# A minibinder against a Nitrosopumilus output domain-containing protein

The starting design is a helical minibinder of 80 residues, set against a Nitrosopumilus output domain-containing protein from Candidatus Marsarchaeota. The target sequence may represent a single domain. Every structure and outcome here comes from computation, and no affinity has been measured.

Target: MRRRSNTEILSALDKALDSVLGPVVRRVIYVEVEQVFGVKRIDIPDEPDKFVQVLRMIFGVASSVLERVLAGEVAENLGLACDKMTLKDVFLRAKGEQ

Starting design: SKKEELKKELEELLEAIEERFEKNPPLLLSAAYRIVLEESGMDEEELEELFADPEFRKEILKELMEEVRENLKKVFKKKQ

Computed backbone of the complex, before any changes:
Amino acid sequence: MRRRSNTEILSALDKALDSVLGPVVRRVIYVEVEQVFGVKRIDIPDEPDKFVQVLRMIFGVASSVLERVLAGEVAENLGLACDKMTLKDVFLRAKGEQ
Amino acid sequence: SKKEELKKELEELLEAIEERFEKNPPLLLSAAYRIVLEESGMDEEELEELFADPEFRKEILKELMEEVRENLKKVFKKKQ
């Protein structure tokens, strides 16, 4: 399994967020991750639990469905099978840690 | 059926997102302002006057929700 860099994972995440939510909402999410947890965009693949928690903060009850949708889109953009993977699982798989 | 389950899931997700859009306008409007400023080349003073208008802000939020709705429809259609 080829290891992906944070840059590659972020490109897939940007594309997924734009495809699902659009660039305005993507920007809101990244702003909140940095403001709430001090996590810069480039470091998001290292902090998947914090990213998911921001989704919960913004989207409430929709966050679990949204996470599942995003996991599928990110995995597809990275050429990974996403059967039953969480978004965290996708990040870890891309980094070669699963 | 899977098609009916996906349609219901899509409708529930869109309803929840629309509710959150109604409760978090400042963050959405700030992000929209920044993107328009960066992409349009519009004078910042003129853009600030547009975003100060409550009717313009309502229209922007409506357009953002419509964009999310269309995007999610495409994503769920792919899953069928």
């Amino acid at each position: 399994m080829r290891r992906r860099s944070n840059t590659e994972i972020l490109s897939a995440l940007d594309k997924a967020l734009d495809s699902v939510l659009g660039p305005v909402v993507r920007r809101v999410i990244y702003v909140e991750v940095e403001q709430v947890f001090g996590v810069k965009r480039i470091d998001i693949p290292d902090e998947p639990d914090k990213f998911v928690q921001v989704l919960r903060m913004i989207f409430g009850v929709a966050s679990s469905v949204l996470e599942r949708v995003l996991a599928g889109e990110v995995a597809e953009n990275l050429g990974l099978a996403c059967d039953k993977m969480t978004l965290k699982d996708v990040f870890l798989r891309a980094k070669g840690e699963q | 059926s899977k098609k009916e389950e996906l349609k219901k899931e899509l409708e529930e997700l869109l309803e929840a997102i629309e509710e959150r859009f109604e409760k978090n306008p400042p963050l959405l409007l700030s992000a929209a302002y920044r993107i328009v400023l960066e992409e349009s080349g519009m004078d910042e003073e003129e853009l600030e006057e547009l975003f100060a208008d409550p009717e313009f802000r309502k229209e922007i939020l409506k357009e953002l929700m419509e964009e999310v709705r269309e995007n999610l429809k495409k994503v769920f259609k792919k899953k069928q």

Helix 1 of the binder lays L13, A16 and I17 over the target's F59 and A62, while its E9 pairs with target R68. Helix 2 lies along the target helix bearing V24, R27, V28 and E32. Helix 4 covers target V20, L21 and V69 and reaches the acidic E73 and E76. Each candidate is made from the best design so far, called the template, and compared with it.

## 1. R34P+E67F

Grafting R34P+E67F onto the template loosens its predicted grip on the target, so the pair is dropped. Binder R34, in helix 2, rests against the similarly charged target R27, while E67, in helix 4, only grazes target G22 and P23. The candidate cannot be placed reliably, leaving its contacts unknown. Proline may disturb helix 2, since it lacks a backbone hydrogen-bond donor, but its effect cannot be separated from that of E67F.

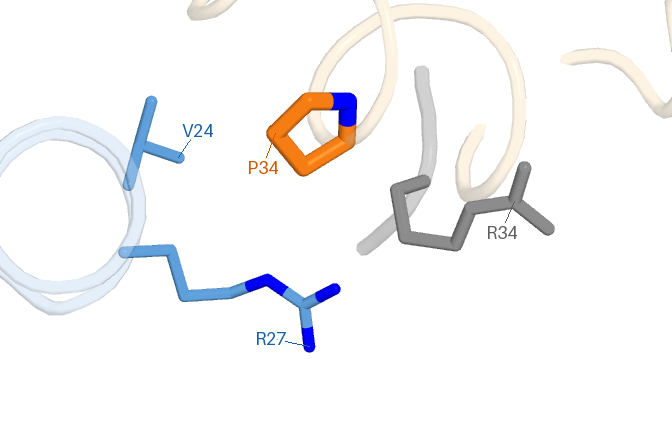
R34P beside target V24 and R27, with the old side chain gray, the new one orange and target residues blue. Here and below, any dashes link polar atoms that lie close in one sampled model; the description keeps to bonds found in a majority of the models.

## 2. E9R

What E9R does, in essence, is sharply reduce predicted binding, and the template stands. In helix 1, binder E9 lies on target V65 and forms a salt bridge with R68. With arginine there, no dependable binding arrangement emerges. The likely cause is charge reversal, which turns attraction to target R68 into repulsion.

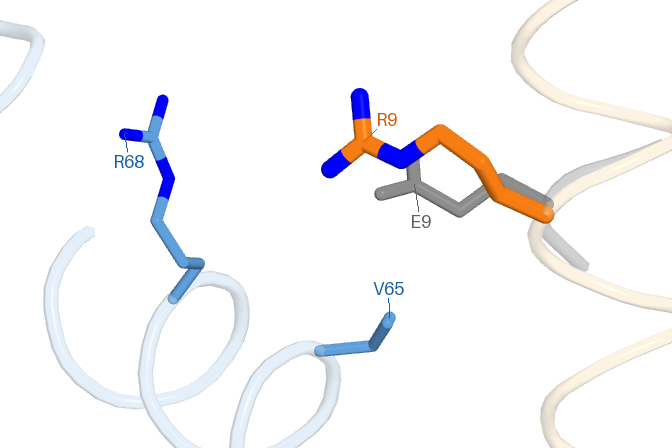
E9R with target V65 and R68.

## 3. R34D+N71T

If R34D+N71T were made, binding would be expected to stay about the same, so neither substitution is kept. Binder D34 still touches target R27, without the opposition of like charges. In helix 4, N71 hydrogen-bonds to the backbone of target D18 and touches S19 and V20, whereas T71 bonds to the backbone of V20. Either both changes matter little or their effects cancel.

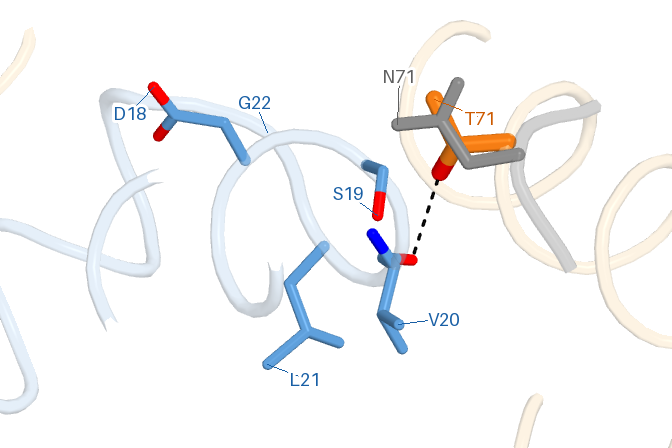
N71T alongside target residues D18 to G22.

## 4. Y33F+F76Y

For Y33F+F76Y, the prediction is a large improvement, and this candidate becomes the template. Binder position 33, in helix 2, loses a hydroxyl and has no lasting contact with the target in either form. Position 76, in helix 4, gains a hydroxyl and stays against target V69.

Elsewhere, binder R34 no longer holds its charge near target R27, while R20 and L27 lose their packing against target I58 and V28, respectively. These shifts do not readily explain so large a gain, and neither substitution can be credited alone.

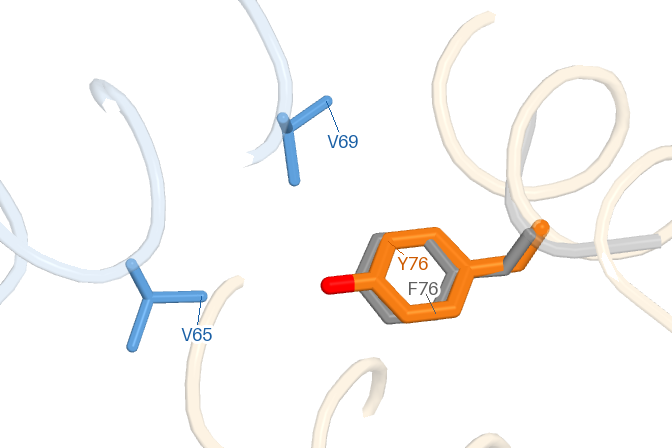
F76Y with target V65 and V69.

## 5. V68A+N71H

V68A+N71H, compared with the template, is predicted to reduce affinity greatly and is set aside. In helix 4, binder V68 rests on target L21, and N71 bonds to the backbone of target D18 while touching S19 and V20. The candidate yields no trustworthy placement. Alanine may leave L21 poorly covered, or histidine may fit badly; this comparison cannot distinguish the two.

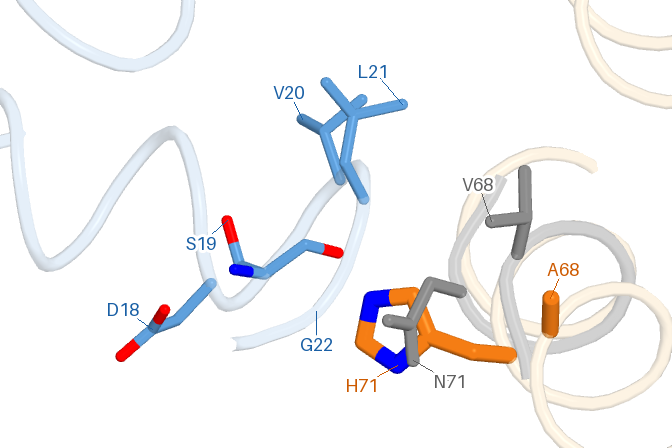
V68A+N71H near target D18 to G22, with the candidate laid onto the earlier design's pose.

## 6. V75Y

If V75Y goes ahead, the template is predicted to be outperformed, so the substitution joins Y33F+F76Y in a new template. Binder V75, in helix 4, touches only target E73. Tyrosine also reaches V20 and V69, and it hydrogen-bonds to E73. A side chain offering a hydroxyl plausibly suits this border between nonpolar and polar surface.

Helix 1 adjusts too. Binder L13 gains target L66 and I17 gains target A62, while A16 leaves A62 and R20 loses its bond to the backbone of target I58.

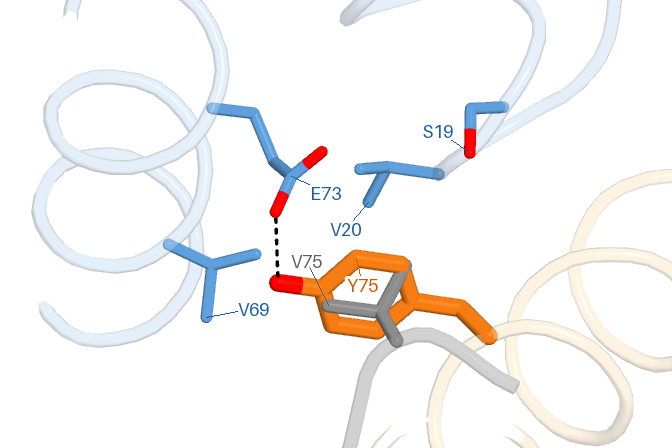
V75Y among target S19, V20, V69 and E73.

## 7. N71L

Grafting N71L onto the template greatly loosens its modelled grip, and asparagine stays. Binder N71 now sits against target L21 and G22, at a turn between helices. Leucine lies on V20 and L21 instead, and nearby binder E67 loses its contact with target G22 and its bond to the backbone of V24. A branched, wholly nonpolar side chain probably sits poorly beside the backbone groups of this turn.

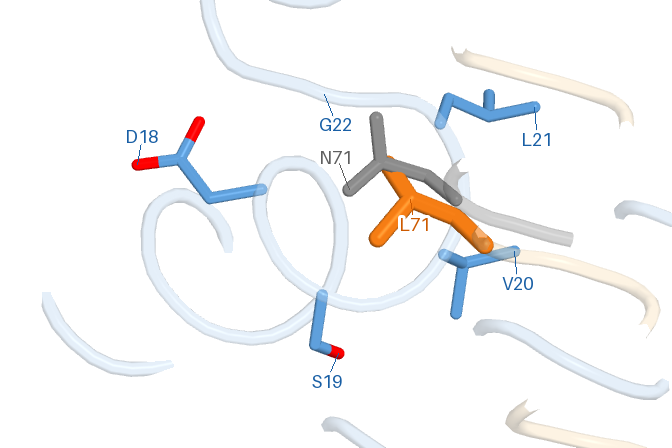
N71L beside target D18 to G22.

## 8. V68A+N71H

What V68A+N71H does, now on the template carrying Y75, is sharply reduce computed binding, and the pair is not adopted. Binder V68 nestles against target L21 and V25, which alanine scarcely reaches. H71 keeps the contacts that N71 makes with target L21 and G22. Lost hydrophobic packing at position 68 is the likelier cause, although the pair alone cannot establish that.

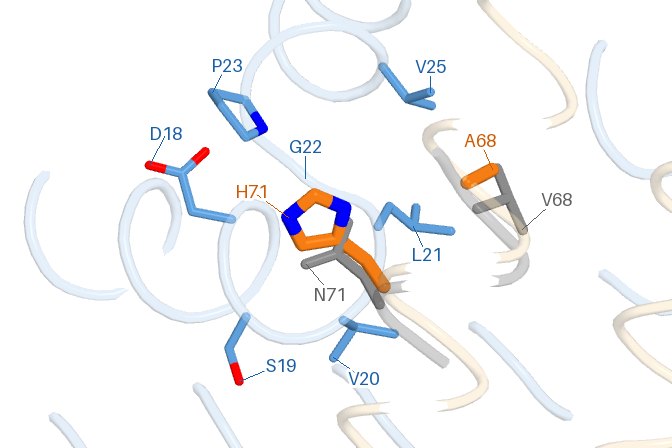
V68A+N71H with target D18 to P23 and V25.

## 9. L13R+L72F

If L13R+L72F were made, predicted binding would be severely compromised, so the template is retained. Binder L13, in helix 1, spans target A62, V65 and L66, while arginine keeps only A62. In helix 4, F72 adds target L21 to its contact with V20 but lacks the backbone-to-backbone hydrogen bond that L72 makes with V20. A charge on a nonpolar patch and a bulky ring displacing the backbone are both plausible costs.

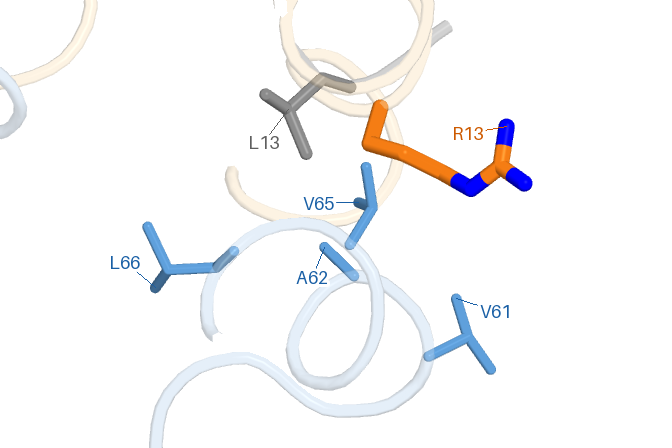
L13R facing target V61, A62, V65 and L66.

## 10. R34Y+L72I

For R34Y+L72I, the prediction is a large impairment, and neither is carried forward. Binder R34 leans on target V31 in this template, but tyrosine hardly meets it. I72 preserves both the packing and the backbone hydrogen bond with target V20, while binder E67 loses its packing against target V25. These modest differences leave the size of the loss unexplained.

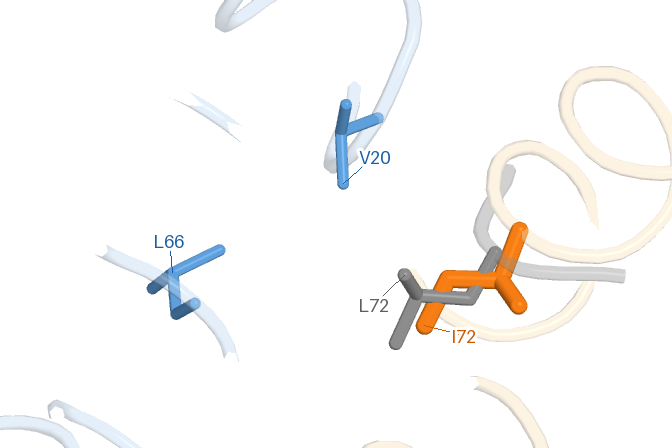
L72I with target V20 and L66.

## 11. L13N+L27A

L13N+L27A, compared with the template, is predicted to reduce affinity, and both leucines stay. Of target A62, V65 and L66, binder N13 retains only V65. In helix 2, L27 reaches target E32, M57 and I58, but alanine reaches only E32. Binder S30 and A31 also lose their hydrogen bonds to E32. Each substitution removes nonpolar surface from the interface, so either could contribute.

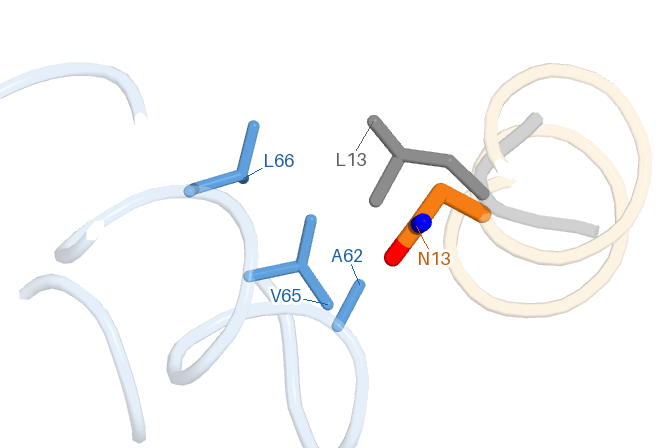
L13N facing target A62, V65 and L66.

## 12. N71H

If N71H goes ahead alone, the template is expected to be roughly matched, so it stays unchanged. Histidine touches target L21 and G22 just as asparagine does, and its polar ring seems acceptable at the turn. This also clarifies candidate 8, which differs from this one only by V68A: the large loss there points to the shortening of binder V68.

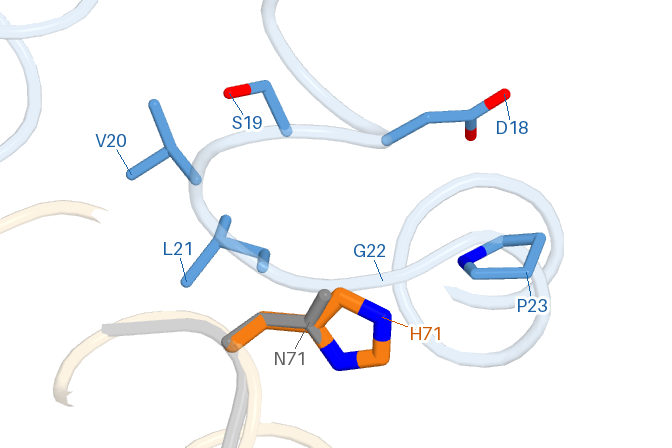
N71H beside target D18 to P23.

## 13. N71R+Y75V

Grafting N71R+Y75V onto the template greatly weakens its predicted hold, and the pair is discarded. Binder R71 leaves target L21, touches D18, S19 and G22, and bonds to the backbone of D18. V75 keeps target V20 but gives up tyrosine's contacts with V69 and E73, including the hydrogen bond. Undoing the gain of candidate 6 probably explains part of the loss; arginine's share is not isolated.

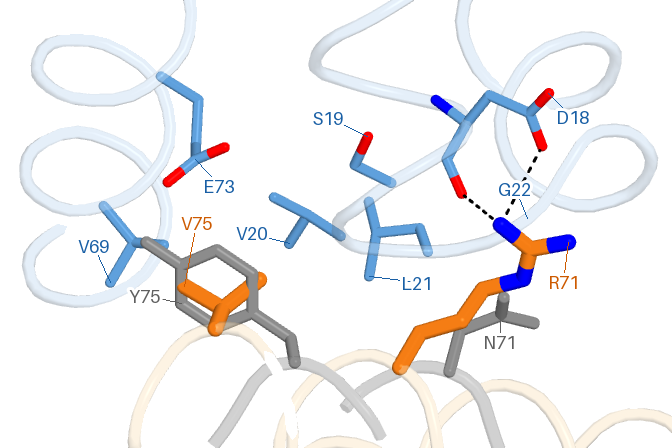
N71R+Y75V with target D18 to G22, V69 and E73.

## 14. E67I

What E67I does is leave modelled binding about as it was, and glutamate is retained. In this template, binder E67 touches target G22, V24 and V25 and hydrogen-bonds to the backbone of both valines, near the start of their helix. Isoleucine keeps only the packing against V24. Binder N71 and L72 gain contacts with target L21, which may compensate, although V68 also loses its packing and L72 its backbone bond. The contacts do not fully explain the tolerance.

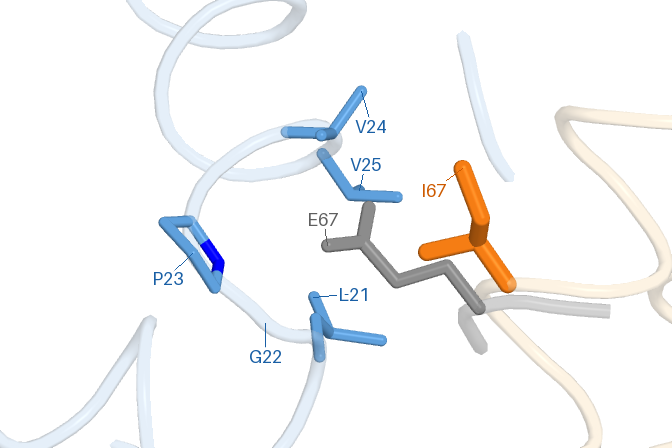
E67I beside target L21 to V25.

## 15. R20A

If R20A were made, predicted binding would be essentially untouched, so the template stands. Binder R20, in helix 1, bonds to the backbone of target M57 and lies on F59 and G60. Alanine keeps only F59, while binder A16 and L64 pick up target A62 and V28, respectively. The arginine's hydrogen bond appears dispensable, perhaps because water can replace it.

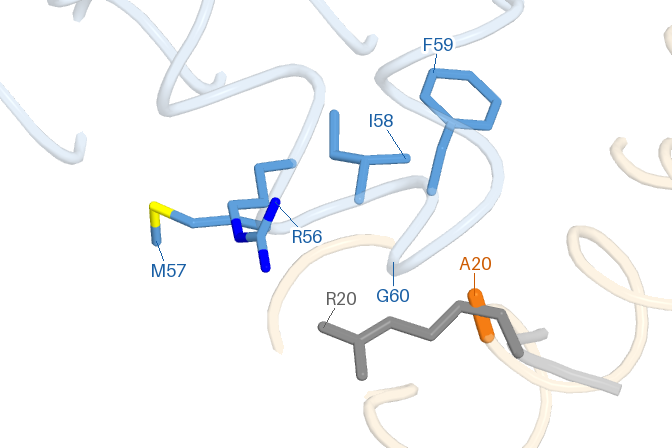
R20A alongside target R56 to G60.

## 16. A31E+R34Q

For A31E+R34Q, the prediction is a severe impairment, and the pair is rejected. Binder A31, in helix 2, fits against target V28, V31 and E32, with a backbone hydrogen bond to E32. Glutamate keeps V28 and forms a salt bridge with target R27, but loses V31 and E32. Binder Q34 leaves target V31 and only brushes R27, and S30 loses its bond to target E32. The larger residue at 31 may push the helices out of register, though R34Q could share the blame.

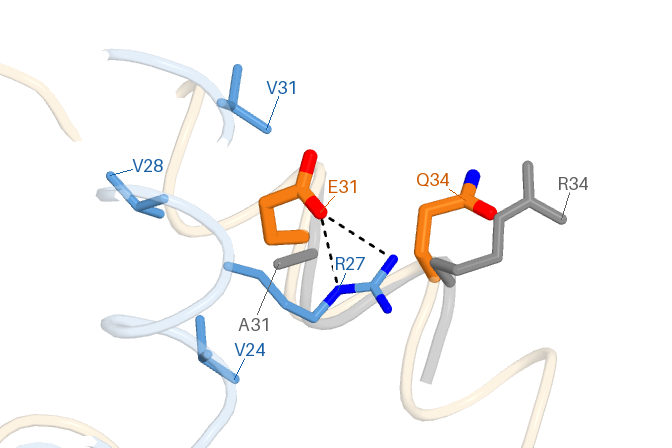
A31E+R34Q near target V24, R27, V28 and V31, with the old binder laid onto the new pose.

## 17. Y75T

Y75T, compared with the template, is predicted to roughly preserve affinity, and tyrosine stays. Threonine gives up target V20, V69 and E73 and hydrogen-bonds to the backbone of S19 instead. Binder Y76 picks up target V69, and L72 moves from target V20 to L66. A large ring at position 75 thus seems unnecessary when another hydrogen bond forms and the neighbours repack.

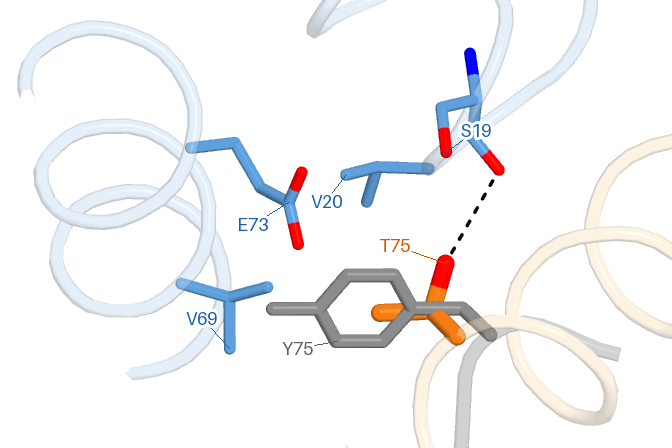
Y75T among target S19, V20, V69 and E73.

## The final design and what the target wants

The best design is candidate 6, which carries Y33F+F76Y+V75Y. It is predicted to bind far better than the starting design, and its interface is modelled with confidence.

Final design: SKKEELKKELEELLEAIEERFEKNPPLLLSAAFRIVLEESGMDEEELEELFADPEFRKEILKELMEEVRENLKKYYKKKQ

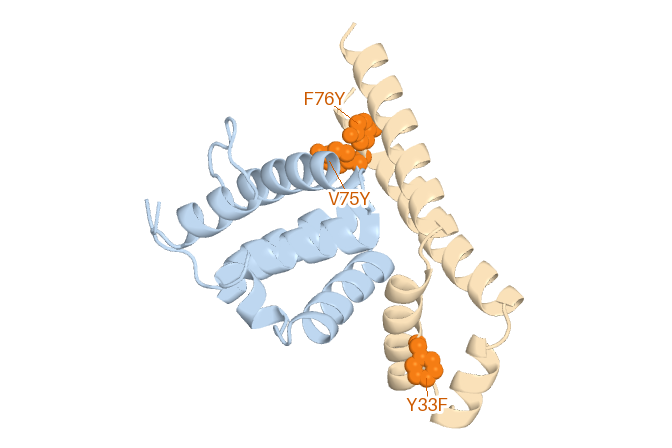
The whole final complex, with the target pale blue, the binder pale orange and the side chains that differ from the start as orange spheres.

In helices 1 and 2, the predictions favor an acidic residue at binder position 9, opposite target R68. Paired substitutions suggest, less firmly, keeping L13 on the target's A62, V65 and L66, L27 against its M57 and I58, and a small A31 where helix 2 meets its V28, V31 and E32.

In helix 4, they favor valine over alanine at 68, against target L21 and V25, and a neutral polar residue such as asparagine or histidine at 71. L72, on target V20, is best left alone, although its replacements come only in pairs. At 75, tyrosine and threonine, both able to hydrogen-bond, serve about equally. F33 and Y76 are favored together, even though neither has a steady target contact in the final model. Binder positions 20 and 67 are more permissive, accepting alanine and isoleucine, respectively.

The predictions most clearly disfavor arginine at 9, alanine at 68 and leucine at 71. They also caution against proline within helix 2 and against charged or polar residues on the target's nonpolar patches, even where a new salt bridge results.